# Fitting a minibinder to ArsD

The surface covered here is a patch of short helices and loops on ArsD, the arsenical resistance operon trans-acting repressor from Cedecea. It mixes nonpolar side chains with polar and charged ones, and a 94-residue minibinder lies across it.

Target: MSRIEIYEAAGCCATSSVNVQRSDLQWNADLDWAKQNGIAIQRYNLAKNPASFINNPIVKNVLNDVGSGALPVVLVDGVLAMSGTRPARADLARWANVPFTQDWEQHDAEPRCCTIPRQP

Starting binder: SKKTMEEIFDDLELIARLLKETEDLEDIEPDEKDPYAMRIEWNEENGKIEIRIYKADKEAYKELKKLSKKAPPGTLEAEVGGKEEEEDYYMIVN

Structure prediction before any mutation:
Amino acid sequence: MSRIEIYEAAGCCATSSVNVQRSDLQWNADLDWAKQNGIAIQRYNLAKNPASFINNPIVKNVLNDVGSGALPVVLVDGVLAMSGTRPARADLARWANVPFTQDWEQHDAEPRCCTIPRQP
Amino acid sequence: SKKTMEEIFDDLELIARLLKETEDLEDIEPDEKDPYAMRIEWNEENGKIEIRIYKADKEAYKELKKLSKKAPPGTLEAEVGGKEEEEDYYMIVN
């Protein structure tokens, strides 16, 4: 039931397809993963939604104190949860009270399916 | 909640400062959901960012014009102008 809001820098995750960064691709994949797992995230971009940044006093204060280095800013239920770093899938799952799937992680992390313990 | 003109100027100065740090900034189209409906333009002649507020109605225009005369000198350079009959009001923030 947690509300996750992420305030992103103007240059983040470019609205132009010409300048796609590898870290932005990973971030988009993480957000797609979150959507697939029922984690709702409201995104704001400084270039697209400048008023949202100044209408939230927590976001505005962090930006006044730190500057653009505070982005991205993550709020969970209106409370500052993270600043200056993109959250990992584990962070998103924890905030949303969604299990971080071990079966999915085990498929990637434990390559034991190809071991043949018996040989004639 | 209602903001004073000083708060509006401070907010616009913050946005301009943060956007000034951004390389290759494209012109920004207003988001119809935002209360200010801002358009942000890079002025290449002087290297300054111009912020224009759309959808100001007659009452907002009067308020902005009245309050612009009370803005603290030297903290924010702003012009408030436009044409009432065209509903094209603007504020320029440097």
């Amino acid at each position: 039931m947690s509300r996750i809001e992420i305030y992103e820098a103007a240059g983040c995750c470019a609205t132009s397809s010409v300048n796609v960064q590898r870290s932005d691709l990973q971030w988009n994949a993480d957000l797609d993963w979150a959507k697939q797992n029922g984690i709702a995230i409201q995104r704001y971009n400084l270039a697209k939604n400048p008023a949202s940044f100044i209408n939230n006093p927590i976001v505005k204060n962090v930006l006044n104190d730190v500057g653009s280095g505070a982005l991205p800013v993550v709020l969970v239920d209106g409370v500052l949860a993270m600043s200056g770093t993109r959250p990992a899938r584990a962070d998103l799952a924890r905030w949303a009270n969604v299990p971080f799937t071990q079966d999915w992680e085990q498929h990637d992390a434990e390559p034991r399916c190809c071991t043949i313990p018996r040989q004639p | 909640s209602k903001k004073t003109m000083e708060e509006i100027f401070d907010d616009l100065e913050l946005i301009a400062r943060l956007l000034k740090e951004t390389e290759d900034l494209e012109d920004i189209e207003p988001d119809e959901k935002d209360p200010y409906a801002m358009r942000i333009e890079w002025n290449e002649e002087n290297g300054k960012i111009e912020i224009r507020i759309y959808k100001a109605d007659k009452e907002a225009y009067k308020e902005l014009k009245k309050l612009s005369k009370k803005a603290p000198p030297g903290t924010l350079e702003a012009e408030v102008g436009g044409k009432e009959e065209e509903e094209d009001y603007y504020m320029i923030v440097n």

All structures here are computed, so every effect on binding is a prediction, not a measurement. Each candidate is compared with the template, the best design so far. Mutations always refer to the binder, and ArsD residues are marked as the target's.

## The first helix and its neighboring loops

What does D11V+R17M+E21L do to the first helix?

Prediction: The candidate binds more weakly, with no reliable pose. D11 packs against target I54 and forms a salt bridge with target K60, E21 hydrogen-bonds to target S68, and R17 only grazes the surface. Nonpolar side chains can make neither polar link, which may explain the loss.

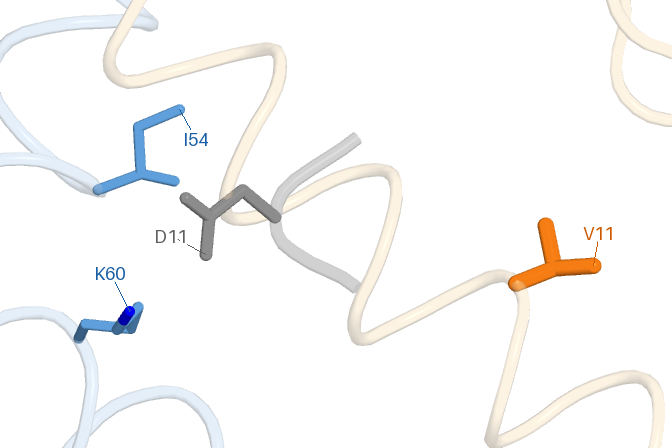
D11V, laid onto the earlier pose, beside target I54 and K60, with the old side chain gray, the new one orange and target residues blue. The close-ups each come from a single predicted structure, whose polar contacts are dashed; the text counts only contacts that most of the models share.

How does K3H+L14F+L19F fare?

Prediction: Binding weakens, and the binder's placement becomes uncertain. K3, just before the helix, hydrogen-bonds to target N55. L14 rests on target L63 and N64, and L19 on target L46. Rigid rings may fit poorly where these leucines sit, though the shorter histidine could also contribute.

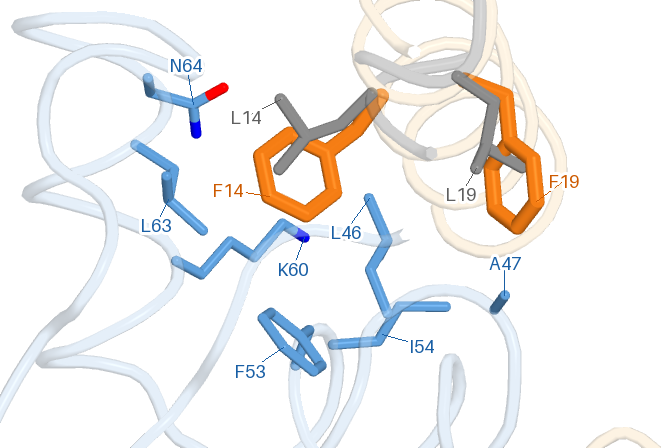
L14F and L19F with target residues including L46, L63 and N64.

What follows from D11F+L18V+I28F?

Prediction: This candidate binds more weakly and has no dependable pose. L18 lies against target L46, L63, G67 and S68, and the shorter valine may not span them. D11F also removes the salt bridge's negative charge, while I28F enlarges a loop residue touching target A47.

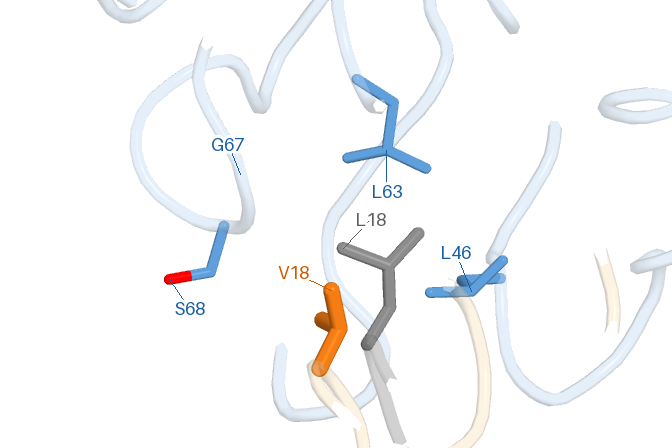
L18V with target L46, L63, G67 and S68.

And if the helix carries L14D+I15F+R17E?

Prediction: Weaker binding results, without a convincing complex. Aspartate puts a charge where L14 meets nonpolar target L63, which is probably costly. Phenylalanine may also crowd target P50 and I54, where I15 packs, and R17E reverses a charge at the rim.

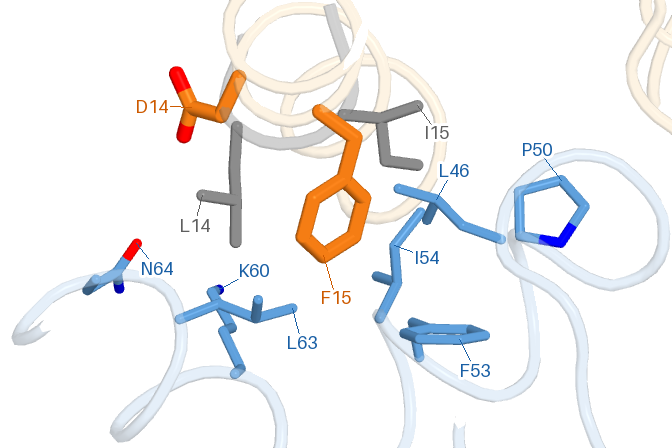
I15F and L14D near target P50, I54, L63 and N64.

What happens with D31N+Y36A, in the loop after the helix?

Prediction: Binding stays about the same, so the template is kept. D31's hydrogen bond to target N49 gives way to N31 packing on target K48. Alanine loses Y36's contacts with target A51 and I54, while binder T22 gains one with target A10. The tyrosine seems dispensable, or its loss is offset.

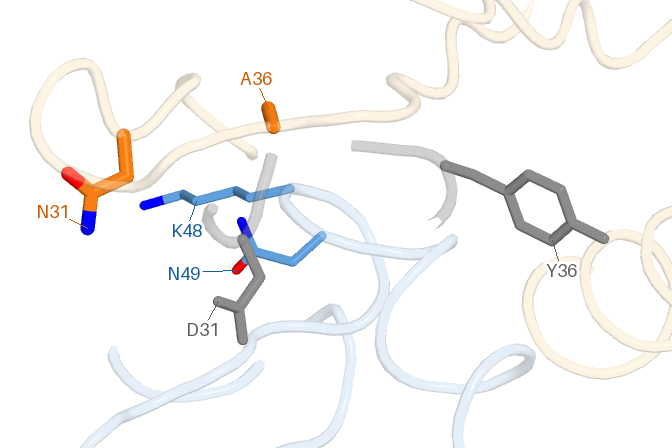
Y36A and D31N with target K48 and N49, the old binder laid onto the new pose.

How does E21I+Y36R compare?

Prediction: It binds more weakly, and no trustworthy pose emerges. Isoleucine cannot keep E21's hydrogen bond to target S68, and arginine brings a charge toward nonpolar target A51 and I54. Either could be responsible.

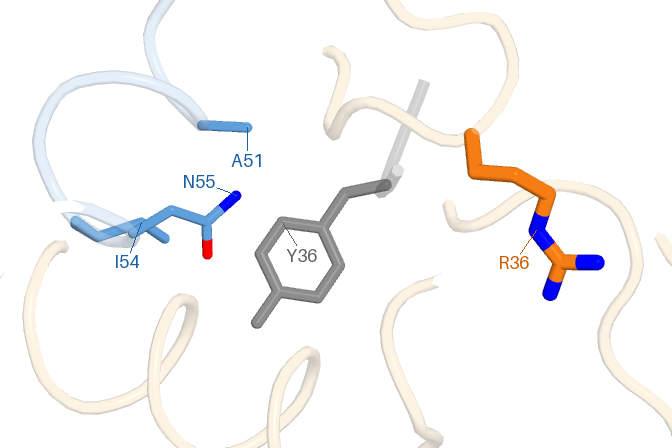
Y36R, laid onto the earlier pose, near target A51, I54 and N55.

What about E21R+Y36F at the same positions?

Prediction: Again the candidate binds more weakly, with its placement unresolved. Phenylalanine keeps the ring that meets target A51 and I54, whereas arginine reverses the charge beside target S68. Since even alanine was tolerated at position 36, losing E21 is the likelier cause.

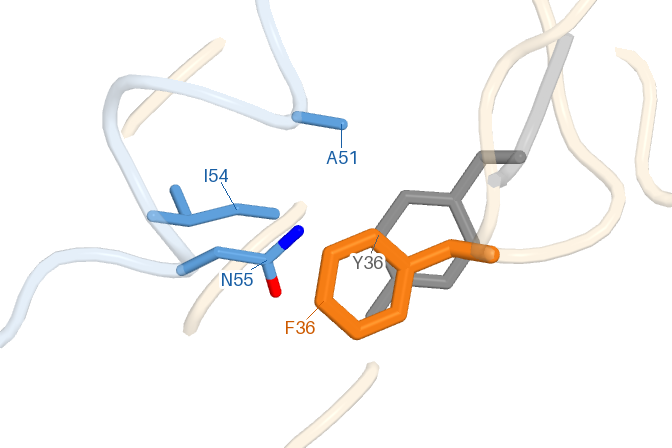
Y36F near target A51, I54 and N55.

## The second helix and the wider fold

What does E59K+L67I do in the second helix?

Prediction: The candidate binds more tightly and becomes the template. Neither position holds a steady contact with ArsD before or after. Elsewhere, binder T22 now packs on target A10 and binder I28 on target P50. The effect seems indirect, and neither mutation can be credited alone.

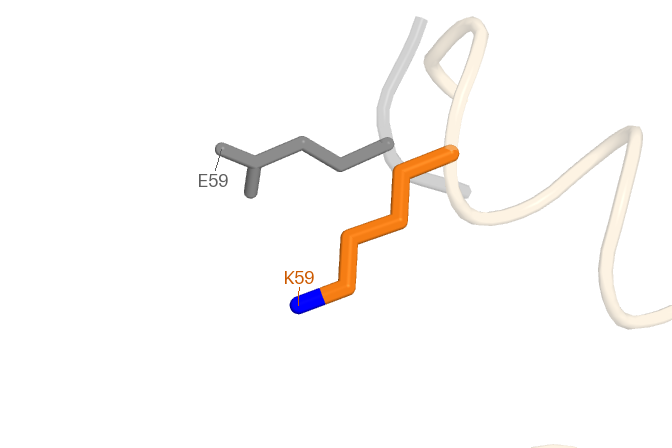
E59K, with the old binder laid onto the new pose and no target residue close enough to draw.

How does this template respond to L19F+P35S+N43D?

Prediction: It binds more weakly, and the pose is no longer credible. P35 only brushes target N55, and N43, in the first strand, has no lasting contact. A bulky ring replacing L19 against target L46 is one suspect, and a loop loosened by losing proline is another.

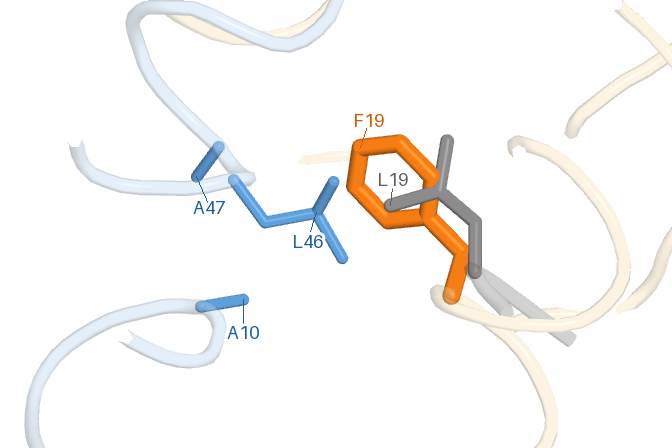
L19F with target A10, L46 and A47.

What comes of L18I+L19F+E79I?

Prediction: Binding is weaker, with no well-defined complex. E79, in the third strand, makes no steady contact, but both leucines pack on target L46. Their replacements remain nonpolar, so a mismatch in shape is plausible.

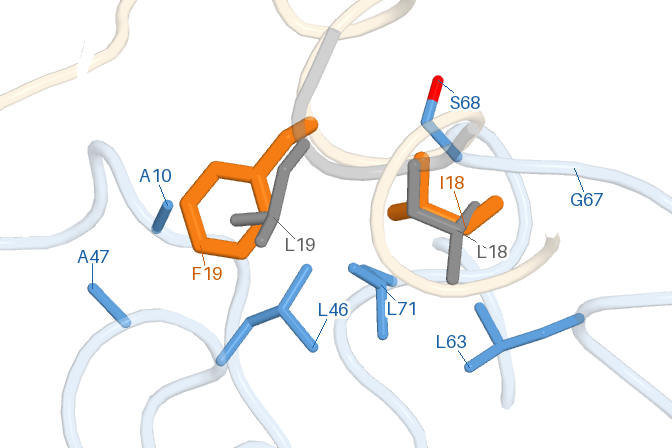
L18I and L19F near target residues including L46, L63 and S68.

Where does K20L+D27N+A60L lead, changing both helices and a loop?

Prediction: This candidate binds far more tightly and takes over as the template, retaining E59K+L67I. None of the mutated positions touches ArsD steadily, before or after, but the pose shifts. Binder L19 adds target A47, I28 moves from target A47 and P50 to A10, and E29 forms a backbone hydrogen bond with target K48. Binder K3 loses a hydrogen bond to the backbone of target I54. The new leucines might stabilize the binder's own fold, but the contacts do not reveal which mutation matters.

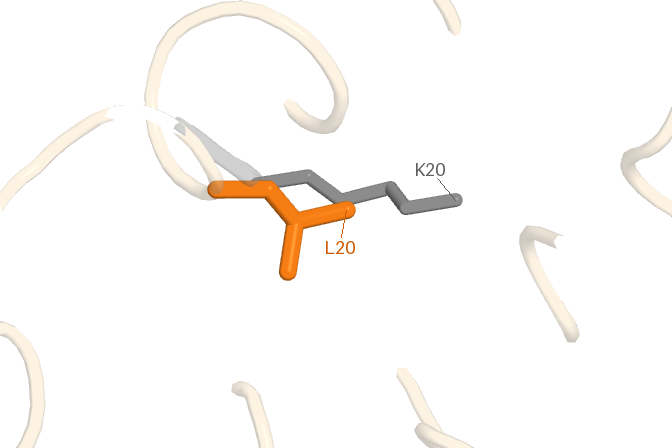
K20L, with no target residue near enough to draw.

## The helix face at target L46

What is the effect of M5A+L19F?

Prediction: Binding becomes far weaker. Position 5 has no steady contact either way. F19 keeps target L46 and A47 and reaches A10, and binder L14 gains target N64. However, the pose shifts: binder I28 leaves target A10, and E29 and D31 both lose target K48. The ring may gain its contact at the loop's expense.

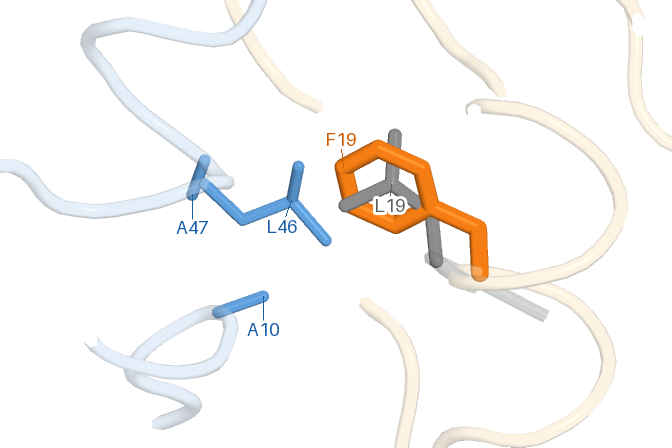
L19F beside target A10, L46 and A47.

How does F9Y+L18I+L19F turn out?

Prediction: The candidate binds much more weakly. Position 9 stays off the interface, I18 keeps the leucine's partners, and F19 again reaches target A10. Despite gains elsewhere, including binder M38 on target P50, E29 loses its bond to target K48, and D34 loses target P50 and A51. Disturbance of this loop may outweigh the gains.

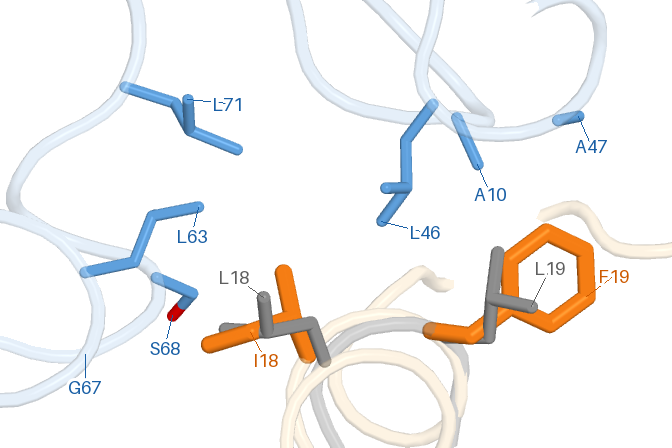
L18I and L19F with target residues including A10, L46 and L63.

What does L18I+L19F do by itself?

Prediction: Far weaker binding follows, with no reliable pose. Replacing the leucines that cover target L46 and its neighbors is thus enough to do harm, although their separate shares remain unknown.

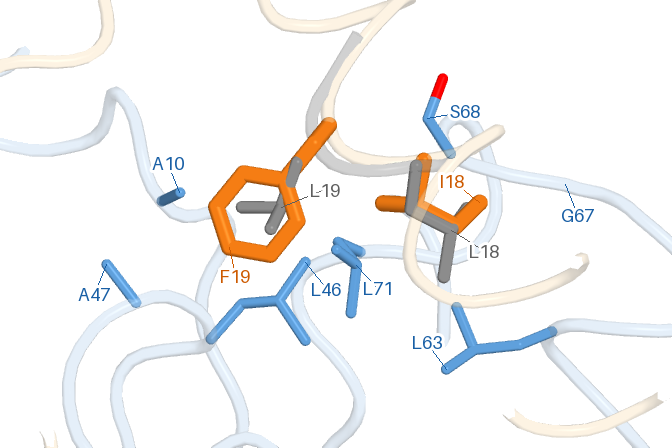
L18I and L19F near target L46, A47, G67 and S68.

And how does E13K+L18I behave?

Prediction: It too binds far more weakly. Position 13 makes no steady contact, and I18 still meets target L46, L63, G67 and S68. Nearby binder residues gain some packing, but E29's backbone bond to target K48 disappears. Isoleucine branches closer to the backbone and may seat the helix differently, though the charge reversal could also matter.

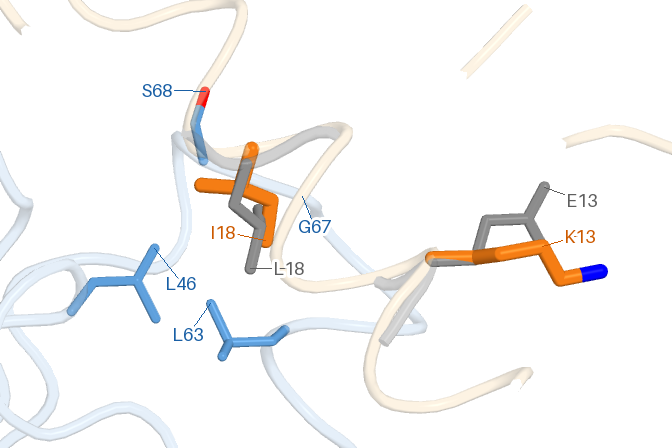
L18I and E13K with target L46, L63, G67 and S68.

What results from L19I+D31Y?

Prediction: Binding is much weaker, and the binder finds no convincing placement. L19 packs on target L46 and A47, and D31 on target K48. Isoleucine changes the shape of the former contact, while tyrosine adds bulk and removes a negative charge beside the lysine. Either may be at fault.

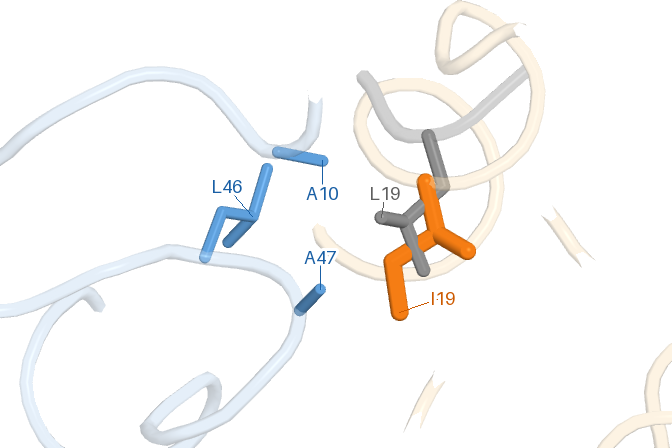
L19I with target A10, L46 and A47.

## What ArsD wants from a binder

The best design carries K20L+D27N+E59K+A60L+L67I. It has a confidently modeled interface and is predicted to bind far more tightly than the starting binder.

Final binder: SKKTMEEIFDDLELIARLLLETEDLENIEPDEKDPYAMRIEWNEENGKIEIRIYKADKKLYKELKKISKKAPPGTLEAEVGGKEEEEDYYMIVN

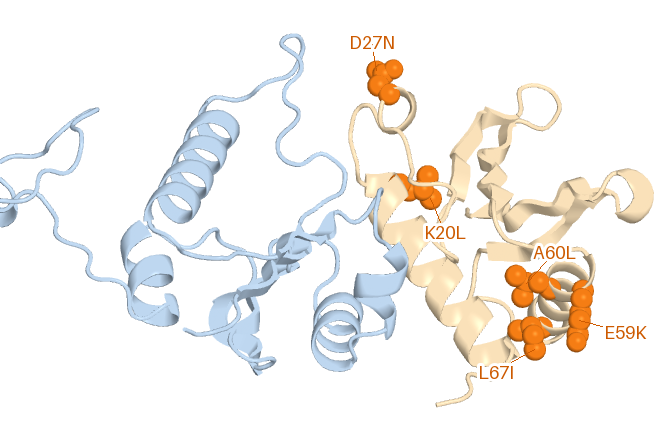
The final complex, with the target pale blue, the binder pale orange and side chains that differ from the start as orange spheres.

The predictions favor an aliphatic helix face: binder L14 on target L63, I15 on target P50 and I54, and L18 and L19 around target L46. They also favor keeping acidic side chains at its edges, with D11 pairing with target K60 and E21 hydrogen-bonding to target S68.

In the binder's loop, the favored pose puts T22 and I28 on target A10, E29 and D31 at target K48, and residues 34 to 36 around target A51. Position 36 tolerates alanine alongside D31N in the starting design.

Because mutations always come in groups, individual preferences are inferences. The predictions argue against rings or charges at positions 14 and 15, valine or isoleucine at 18, phenylalanine or isoleucine at 19, and removing the acids at 11 and 21. They favor preserving that contact face while varying positions without direct target contact, which is where the mutations behind both predicted gains lie.